# Reading a nanobody interface with an NlpC/P60 domain-containing protein

The target was a bacterial NlpC/P60 domain-containing protein.

Target sequence: MGIETGANCQNFAYELLRHFGRQVPYFRSSNLWDDTEHTITVDQYQPLDLLLFSPTHNAWGAHVAVHVGNDRAIHLSRRVGLAAVWPLAQFAEYPQYRVLLGGKRALFTNSDRSF

Starting nanobody, numbered sequentially along the chain: EVQLVESGGGVVQPGGSLRLSCAASGFTINNYAMHWVRQAPGKGPEWVSSIAARINWALYADSVKGRFTISRDNSKNTLYLQMNSLRPEDTALYYCARTNFGTRATGPQGFIYDYSSQGTLVTVSS

Predicted starting complex, target first:
Amino acid sequence: MGIETGANCQNFAYELLRHFGRQVPYFRSSNLWDDTEHTITVDQYQPLDLLLFSPTHNAWGAHVAVHVGNDRAIHLSRRVGLAAVWPLAQFAEYPQYRVLLGGKRALFTNSDRSF
Amino acid sequence: EVQLVESGGGVVQPGGSLRLSCAASGFTINNYAMHWVRQAPGKGPEWVSSIAARINWALYADSVKGRFTISRDNSKNTLYLQMNSLRPEDTALYYCARTNFGTRATGPQGFIYDYSSQGTLVTVSS
Repeated sequence: MGIETGANCQNFAYELLRHFGRQVPYFRSSNLWDDTEHTITVDQYQPLDLLLFSPTHNAWGAHVAVHVGNDRAIHLSRRVGLAAVWPLAQFAEYPQYRVLLGGKRALFTNSDRSF
Repeated sequence: EVQLVESGGGVVQPGGSLRLSCAASGFTINNYAMHWVRQAPGKGPEWVSSIAARINWALYADSVKGRFTISRDNSKNTLYLQMNSLRPEDTALYYCARTNFGTRATGPQGFIYDYSSQGTLVTVSS
């Protein structure tokens, strides 16, 4: 069964990061974009950065992919219903992904406060 | 006590193959992201490959993609790096490393390692 767009694509991305020891709350895309507590905004991408794609410059409902290096990203593709790895340039070929808003890099925080 | 002990390094001709092993003790290898890192003479560490905790998903540096394969054998608690089509520029000290859950990510590799092995030398020369 295929997975719906939006929340399913970002939850896929967050789960993948957890398998590499990076935790990001299960944000909606706009909350991810606005977050400054768990992530920082980046414009030079590294492996495991979260990339947001939208038909506009608005993060509401944006598609979330995970950068895997070499200008490629893995994402849950609605077209295939499975995870796919695309060159970043391929996203721009689709109206729903035309705008790459930027990247969010997960920050790991220490556990509880020591005091 | 956490330990990582690697083996399998040596001298090989260009185009040849080697398989590196990294035996883990003191933890279950499947519960952590595991990595191979290399350091060529006179250079800083270079991330080579990673395998995700619990799932069979791997990432590779561009320089090795298609030639190297990371894997693990949970029954032996051992991480592997199969290196094919070796080139002189693959010559380096290779070590395996573990990512601790919840550590702060820094640097271009995006990983912070809490334990690593001593390293095994791979020399690719004719």

All structures and outcomes described here were computed, and none was measured by experiment.

## Around target H19, F20 and F108

Candidate 1 made four mutations in the starting binder: I55M, L59H, F101R and G110L. After them, it showed a large loss in predicted affinity relative to its parent, the best design so far. In the parent, I55 lay against target H19, L59 against target F20, L48 and V68, and F101 against target G21, while the G110 backbone hydrogen-bonded to target R22. The candidate could not be placed reliably on the target, so its contacts were unknown. A polar histidine may have suited the hydrophobic surroundings of position 59 poorly, but any of the four mutations could have contributed.

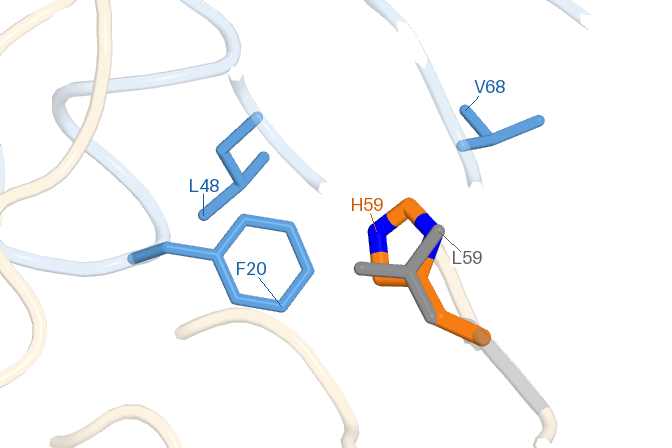
L59H overlaid on the parent's pose near target F20, L48 and V68, with the old side chain gray, the new one orange and target residues blue. Only one of the repeated predictions is pictured each time, with dashes for its possible hydrogen bonds; the text goes by what most predictions agree on, which may be fewer bonds.

Candidate 2 carried I51Y, at the start of the binder's second complementarity-determining region (CDR2). When it was introduced, the predicted verdict for binding was severe impairment. I51 had only grazed target F20, and the tyrosine variant gave no trustworthy complex. So slight a contact did not explain the result, though a bulky ring might have disturbed the binder's own packing beneath the loop.

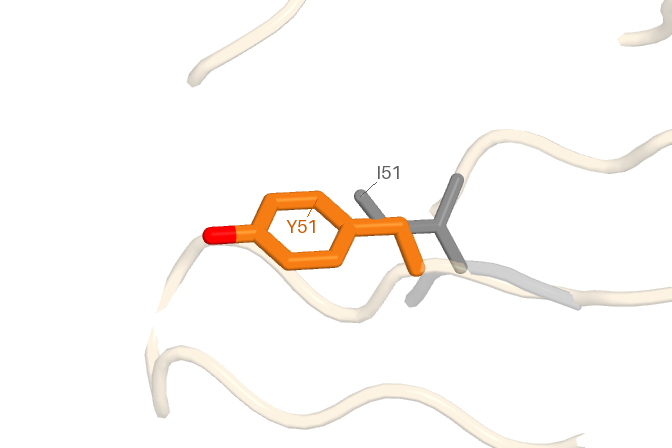
I51Y in the binder, with no target residue near enough to be drawn.

Candidate 3 combined S50R, W57M, R104S and A105L. With these applied, modelled binding was greatly reduced. The parent's S50 and W57 both met target F20, with W57 also reaching target L16 and I74, while R104 and A105 in CDR3 rested on target F108. No dependable arrangement emerged for the candidate. A long, charged arginine beside the target's phenyl ring was a plausible liability, but it was not tested alone.

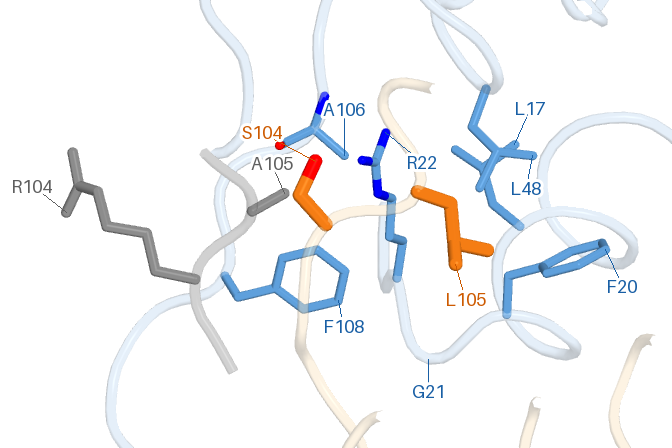
A105L and R104S overlaid on the parent's pose, with target residues including R22, A106 and F108.

Candidate 4 changed a single CDR1 residue. Due to A33L, the predicted interaction was badly undermined. The methyl group of A33 had sat directly against target F20, and with leucine there the binder's placement became uncertain. An alanine that already touches its partner may have no space to grow into, which would explain why a larger hydrophobic residue fared poorly beside a hydrophobic ring.

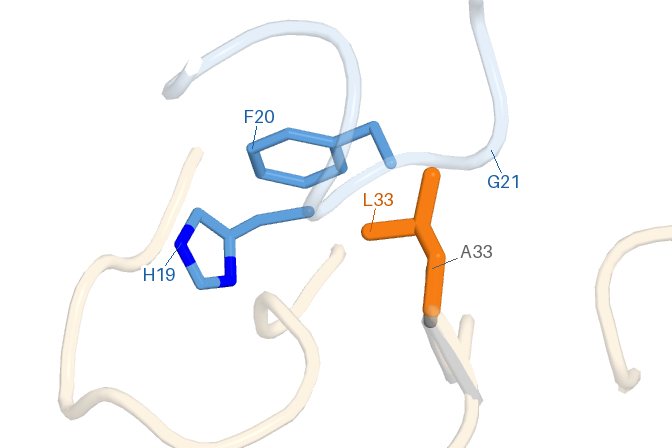
A33L overlaid on the parent's pose beside target H19, F20 and G21.

Candidate 5 carried A33S, A52V, W57Y and R104K, which amounted to a large predicted setback. In the parent, A33, A52 and W57 surrounded target F20, A52 also touched target H19, and R104 met target F108. The new contacts could not be established. Each mutation looked conservative, but together they added hydroxyl groups and a branched side chain around one target ring, which may have spoiled a close fit.

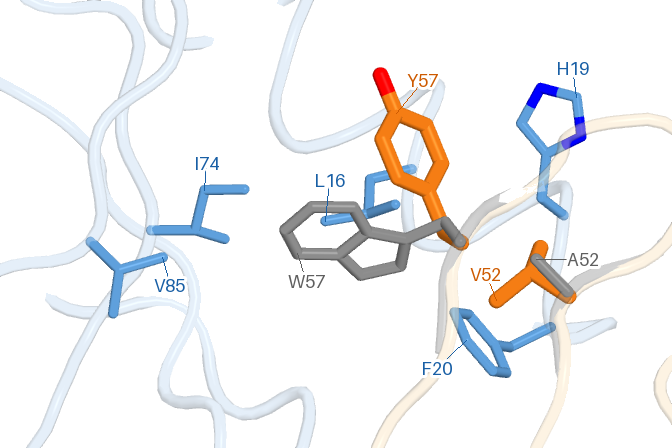
W57Y and A52V overlaid on the parent's pose, with target L16, H19, F20, I74 and V85.

Candidate 6 joined A52V to F101M, A105I and G107A. After these mutations, computed affinity fell far below the parent's. The original A52 had met target H19 and F20, F101 target G21, and A105 target F108, while G107 just brushed target Q46. Again there was no credible bound model. A52V had now appeared in two poor candidates, which was consistent with crowding at that position without isolating it. The starting design remained the parent.

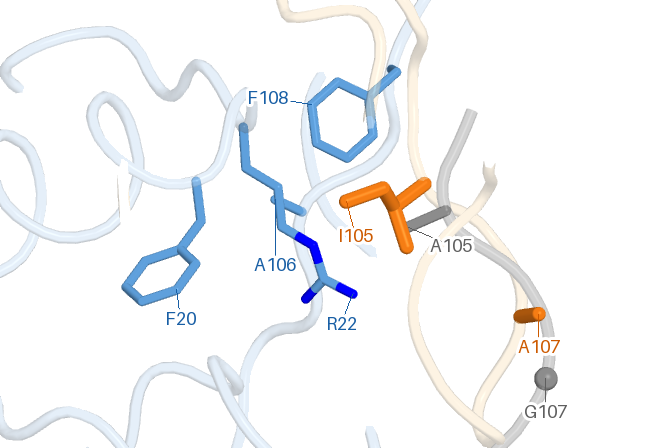
A105I and G107A overlaid on the parent's pose, with target F20, R22, A106 and F108.

## The target helix and the C-terminal tail

Candidate 7 carried W57I in CDR2. When it was introduced, the predicted verdict was a large improvement, and this became the parent. Tryptophan had touched target L16, F20 and I74, whereas isoleucine kept only L16 and F20. Elsewhere, binder A53 gained a contact with F115 at the target's C-terminus, and binder A105 stopped leaning on target F108. Removing the bulky indole may have let the binder settle more comfortably against the helix. A side chain that touches more of the target is not necessarily a better fit.

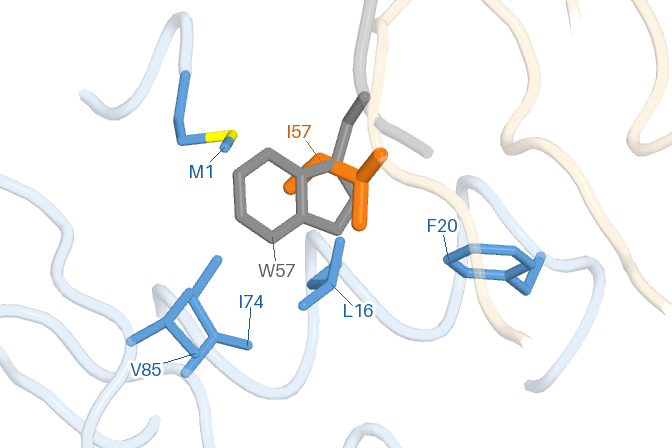
W57I with target M1, L16, F20, I74 and V85.

Candidate 8 added R54K, N100S, F101K and F111W. With these applied, predicted binding was roughly maintained, and the parent was kept. Binder position 54 exchanged its contact with target F115 for a faint one with H19, and position 100 moved a marginal contact from target T109 to S114. F101 had lain against target G21 and R113, whereas K101 made a backbone hydrogen bond to target S114. W111 reached target F20 as well as L48.

Among unchanged binder residues, I112 gained target F108, A53 lost target F115, and A105 lost a backbone hydrogen bond with target L107. The gains and losses may simply have cancelled.

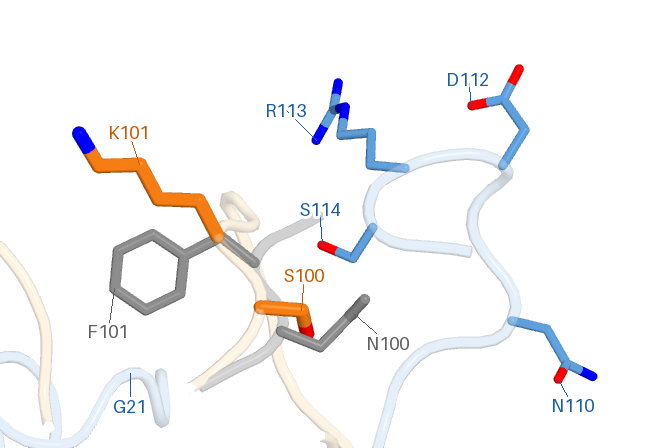
F101K and N100S with target G21, N110, D112, R113 and S114.

Candidate 9 altered the binder strand leading into CDR2. Due to S50V, the modelled interaction was reinforced, and the mutation was carried forward with W57I. Both serine and valine touched target F20, so the likely benefit was in the kind of contact: valine offers the ring a nonpolar surface, while burying a hydroxyl has a cost. The gain came even though binder I57 lost target L16 and binder K65 approached the similarly charged target R72.

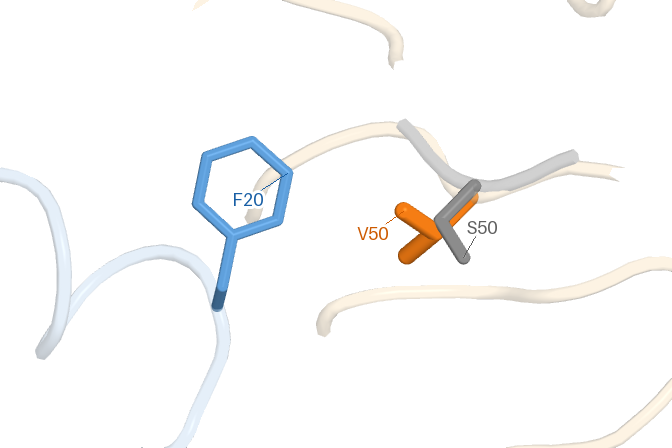
S50V beside target F20.

## CDR3 and the target segment from A106 to R113

Candidate 10 carried A105L alone, and the result was a predicted setback. A105 had shared a backbone hydrogen bond with target L107, but leucine only skimmed target F108, and the binder shifted on the target. Binder F101 gained target F20, while G102 lost its backbone hydrogen bonds to target T109 and N110. In this parent, the larger side chain apparently could not be housed without breaking the pairing between the two loops.

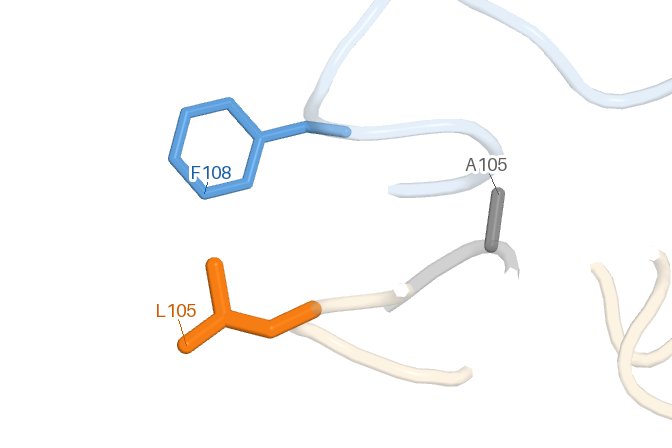
A105L near target F108, with the parent overlaid on the candidate's pose.

Candidate 11 combined L59I, A105L, Q109G and I112S. After these mutations, the binder showed a gain in predicted affinity and became the parent, keeping all four. This time L105 preserved the backbone bond with target L107 and nestled among target R22, A106, L107, F108 and T109. Binder I59 retained target F20, L48 and V68 and added P47. Binder Q109 had brushed target R22, Q46 and P47, while glycine brushed only R22. Binder S112 lightly touched target T109, where isoleucine had made no consistent contact.

Elsewhere, binder F101 gained target D112, and binder D114 formed a salt bridge with target R113, although the positive binder R98 also came near that arginine. The contrast with candidate 10 showed that the effect of L105 depended on the accompanying mutations. A flexible glycine and a smaller serine may have let CDR3 accommodate it, but no single mutation could take the credit.

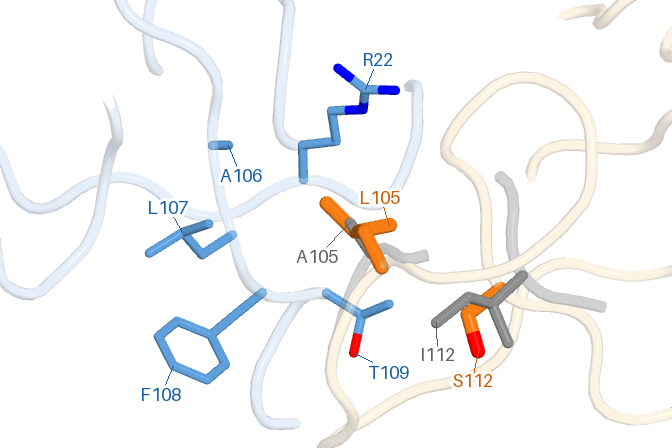
A105L and I112S with target R22 and A106 through T109.

## The CDR1 edge and the CDR3 backbone

Candidate 12 carried N31Q in CDR1. When it was introduced, the verdict for predicted binding was no appreciable change, and it was not retained. N31 had made only glancing contact with target F115, and glutamine found no lasting partner. Exchanging one polar amide for another at the rim seemed to matter little.

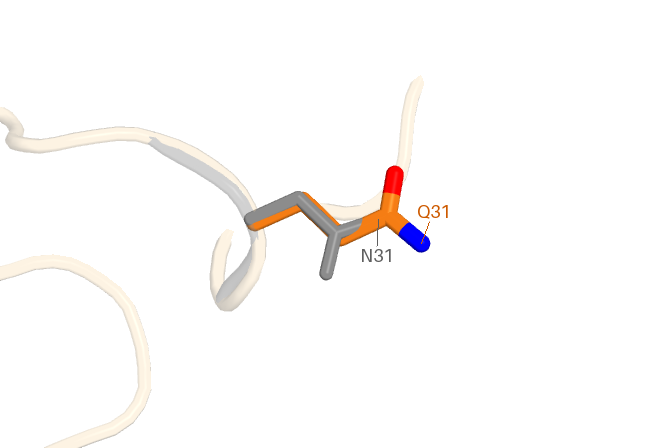
N31Q in the binder, with no target residue within drawing distance.

Candidate 13 combined V50K, R104K, L105Y and D114N. With these applied, binding was predicted to be sharply reduced. In the parent, V50 met target F20, R104 met target F108, L105 lay along the target loop, and D114 paired with target R113. The candidate had no reliable placement. Putting a charge beside the target's F20, enlarging binder residue 105 and neutralizing the salt-bridging aspartate were all plausible costs. As in candidate 3, a positive residue at position 50 accompanied a large loss, though again among other mutations.

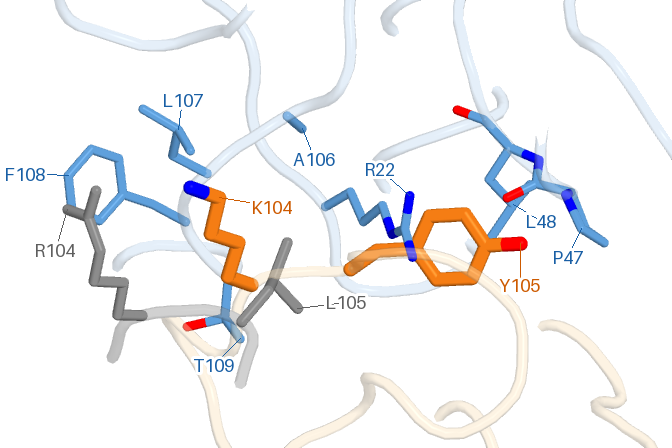
L105Y and R104K overlaid on the parent's pose, with target R22, P47, L48 and A106 through T109.

Candidate 14 changed one CDR3 residue. Due to T103L, the computed interaction was undermined. Threonine and leucine made the same backbone hydrogen bonds to target T109, so the local contacts did not explain the loss. Farther away, the salt bridge between binder D114 and target R113 disappeared. Threonine's small, branched side chain may have helped hold the loop in a shape that allowed that pairing.

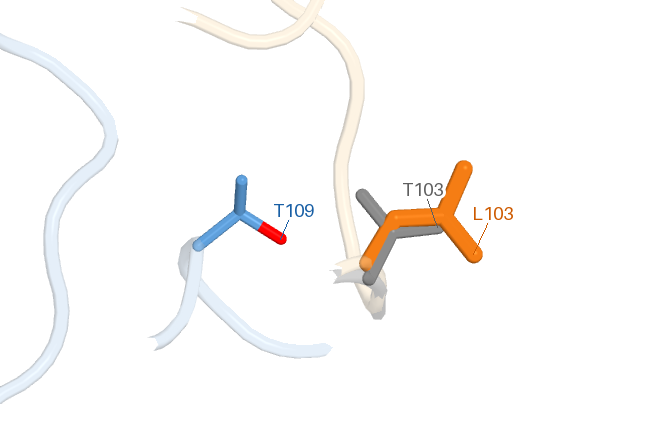
T103L beside target T109.

## Side chains facing target F20 and L107

Candidate 15 carried I57F, which amounted to a neutral change in predicted binding and left the parent in place. Isoleucine touched target F20, while phenylalanine also reached target V68 and I74 without evident benefit. An aromatic ring was therefore acceptable here, at least in this parent. The earlier disadvantage of tryptophan more likely reflected its particular size or shape.

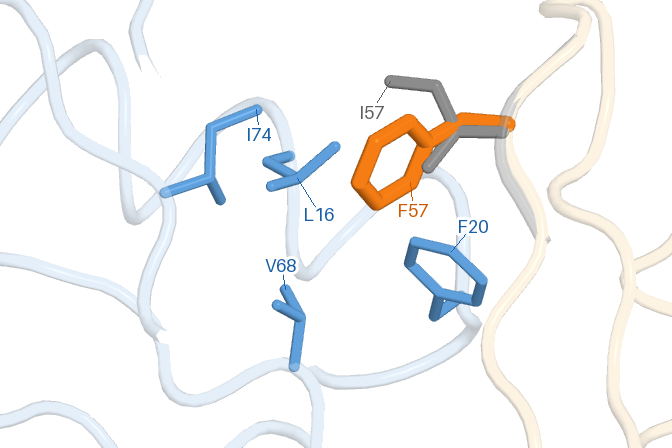
I57F with target L16, F20, V68 and I74.

Candidate 16 carried L105Y alone. After this mutation, the binder showed a loss in expected affinity relative to the parent. Leucine had contacted target R22 and A106 through T109, with a backbone bond to L107. Tyrosine held none of these steadily, and binder D114 again lost its salt bridge with target R113. The longer, rigid ring probably did not fit a site that had accepted leucine only alongside other mutations.

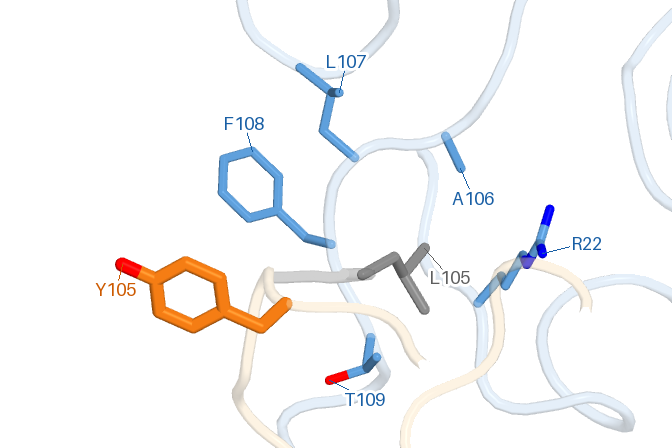
L105Y with target R22 and A106 through T109.

## The whole interface

The best design was candidate 11, which was predicted to bind far better than the start and had a confidently modelled interface. It carried S50V, W57I, L59I, A105L, Q109G and I112S.

Final sequence: EVQLVESGGGVVQPGGSLRLSCAASGFTINNYAMHWVRQAPGKGPEWVSVIAARINIAIYADSVKGRFTISRDNSKNTLYLQMNSLRPEDTALYYCARTNFGTRLTGPGGFSYDYSSQGTLVTVSS

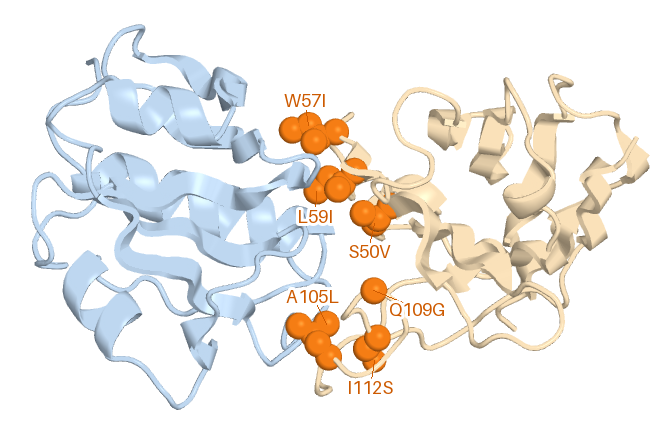
The final complex, with the target pale blue, the binder pale orange and side chains that differ from the start shown as orange spheres.

The predictions favored a snug, nonpolar enclosure for target F20. The binder supplied it with alanines at 33 and 52, valine at 50, isoleucine or phenylalanine at 57, and an aliphatic residue at 59 that also covered target L48 and V68. Beside this patch, the backbone of binder A53 hydrogen-bonded to target H19.

They also favored a CDR3 paired with the target's C-terminal loop, through backbone hydrogen bonds from binder positions 102, 103 and 105 and a salt bridge from binder D114 to target R113. Leucine at 105 was favored only in the company of I59, G109 and S112.

The clearest things to avoid in the binder were leucine at 33 or 103, tyrosine at 51 or 105, and tryptophan at 57. A positive charge at 50 and valine at 52 also looked unfavorable, although that evidence came only from combined mutations.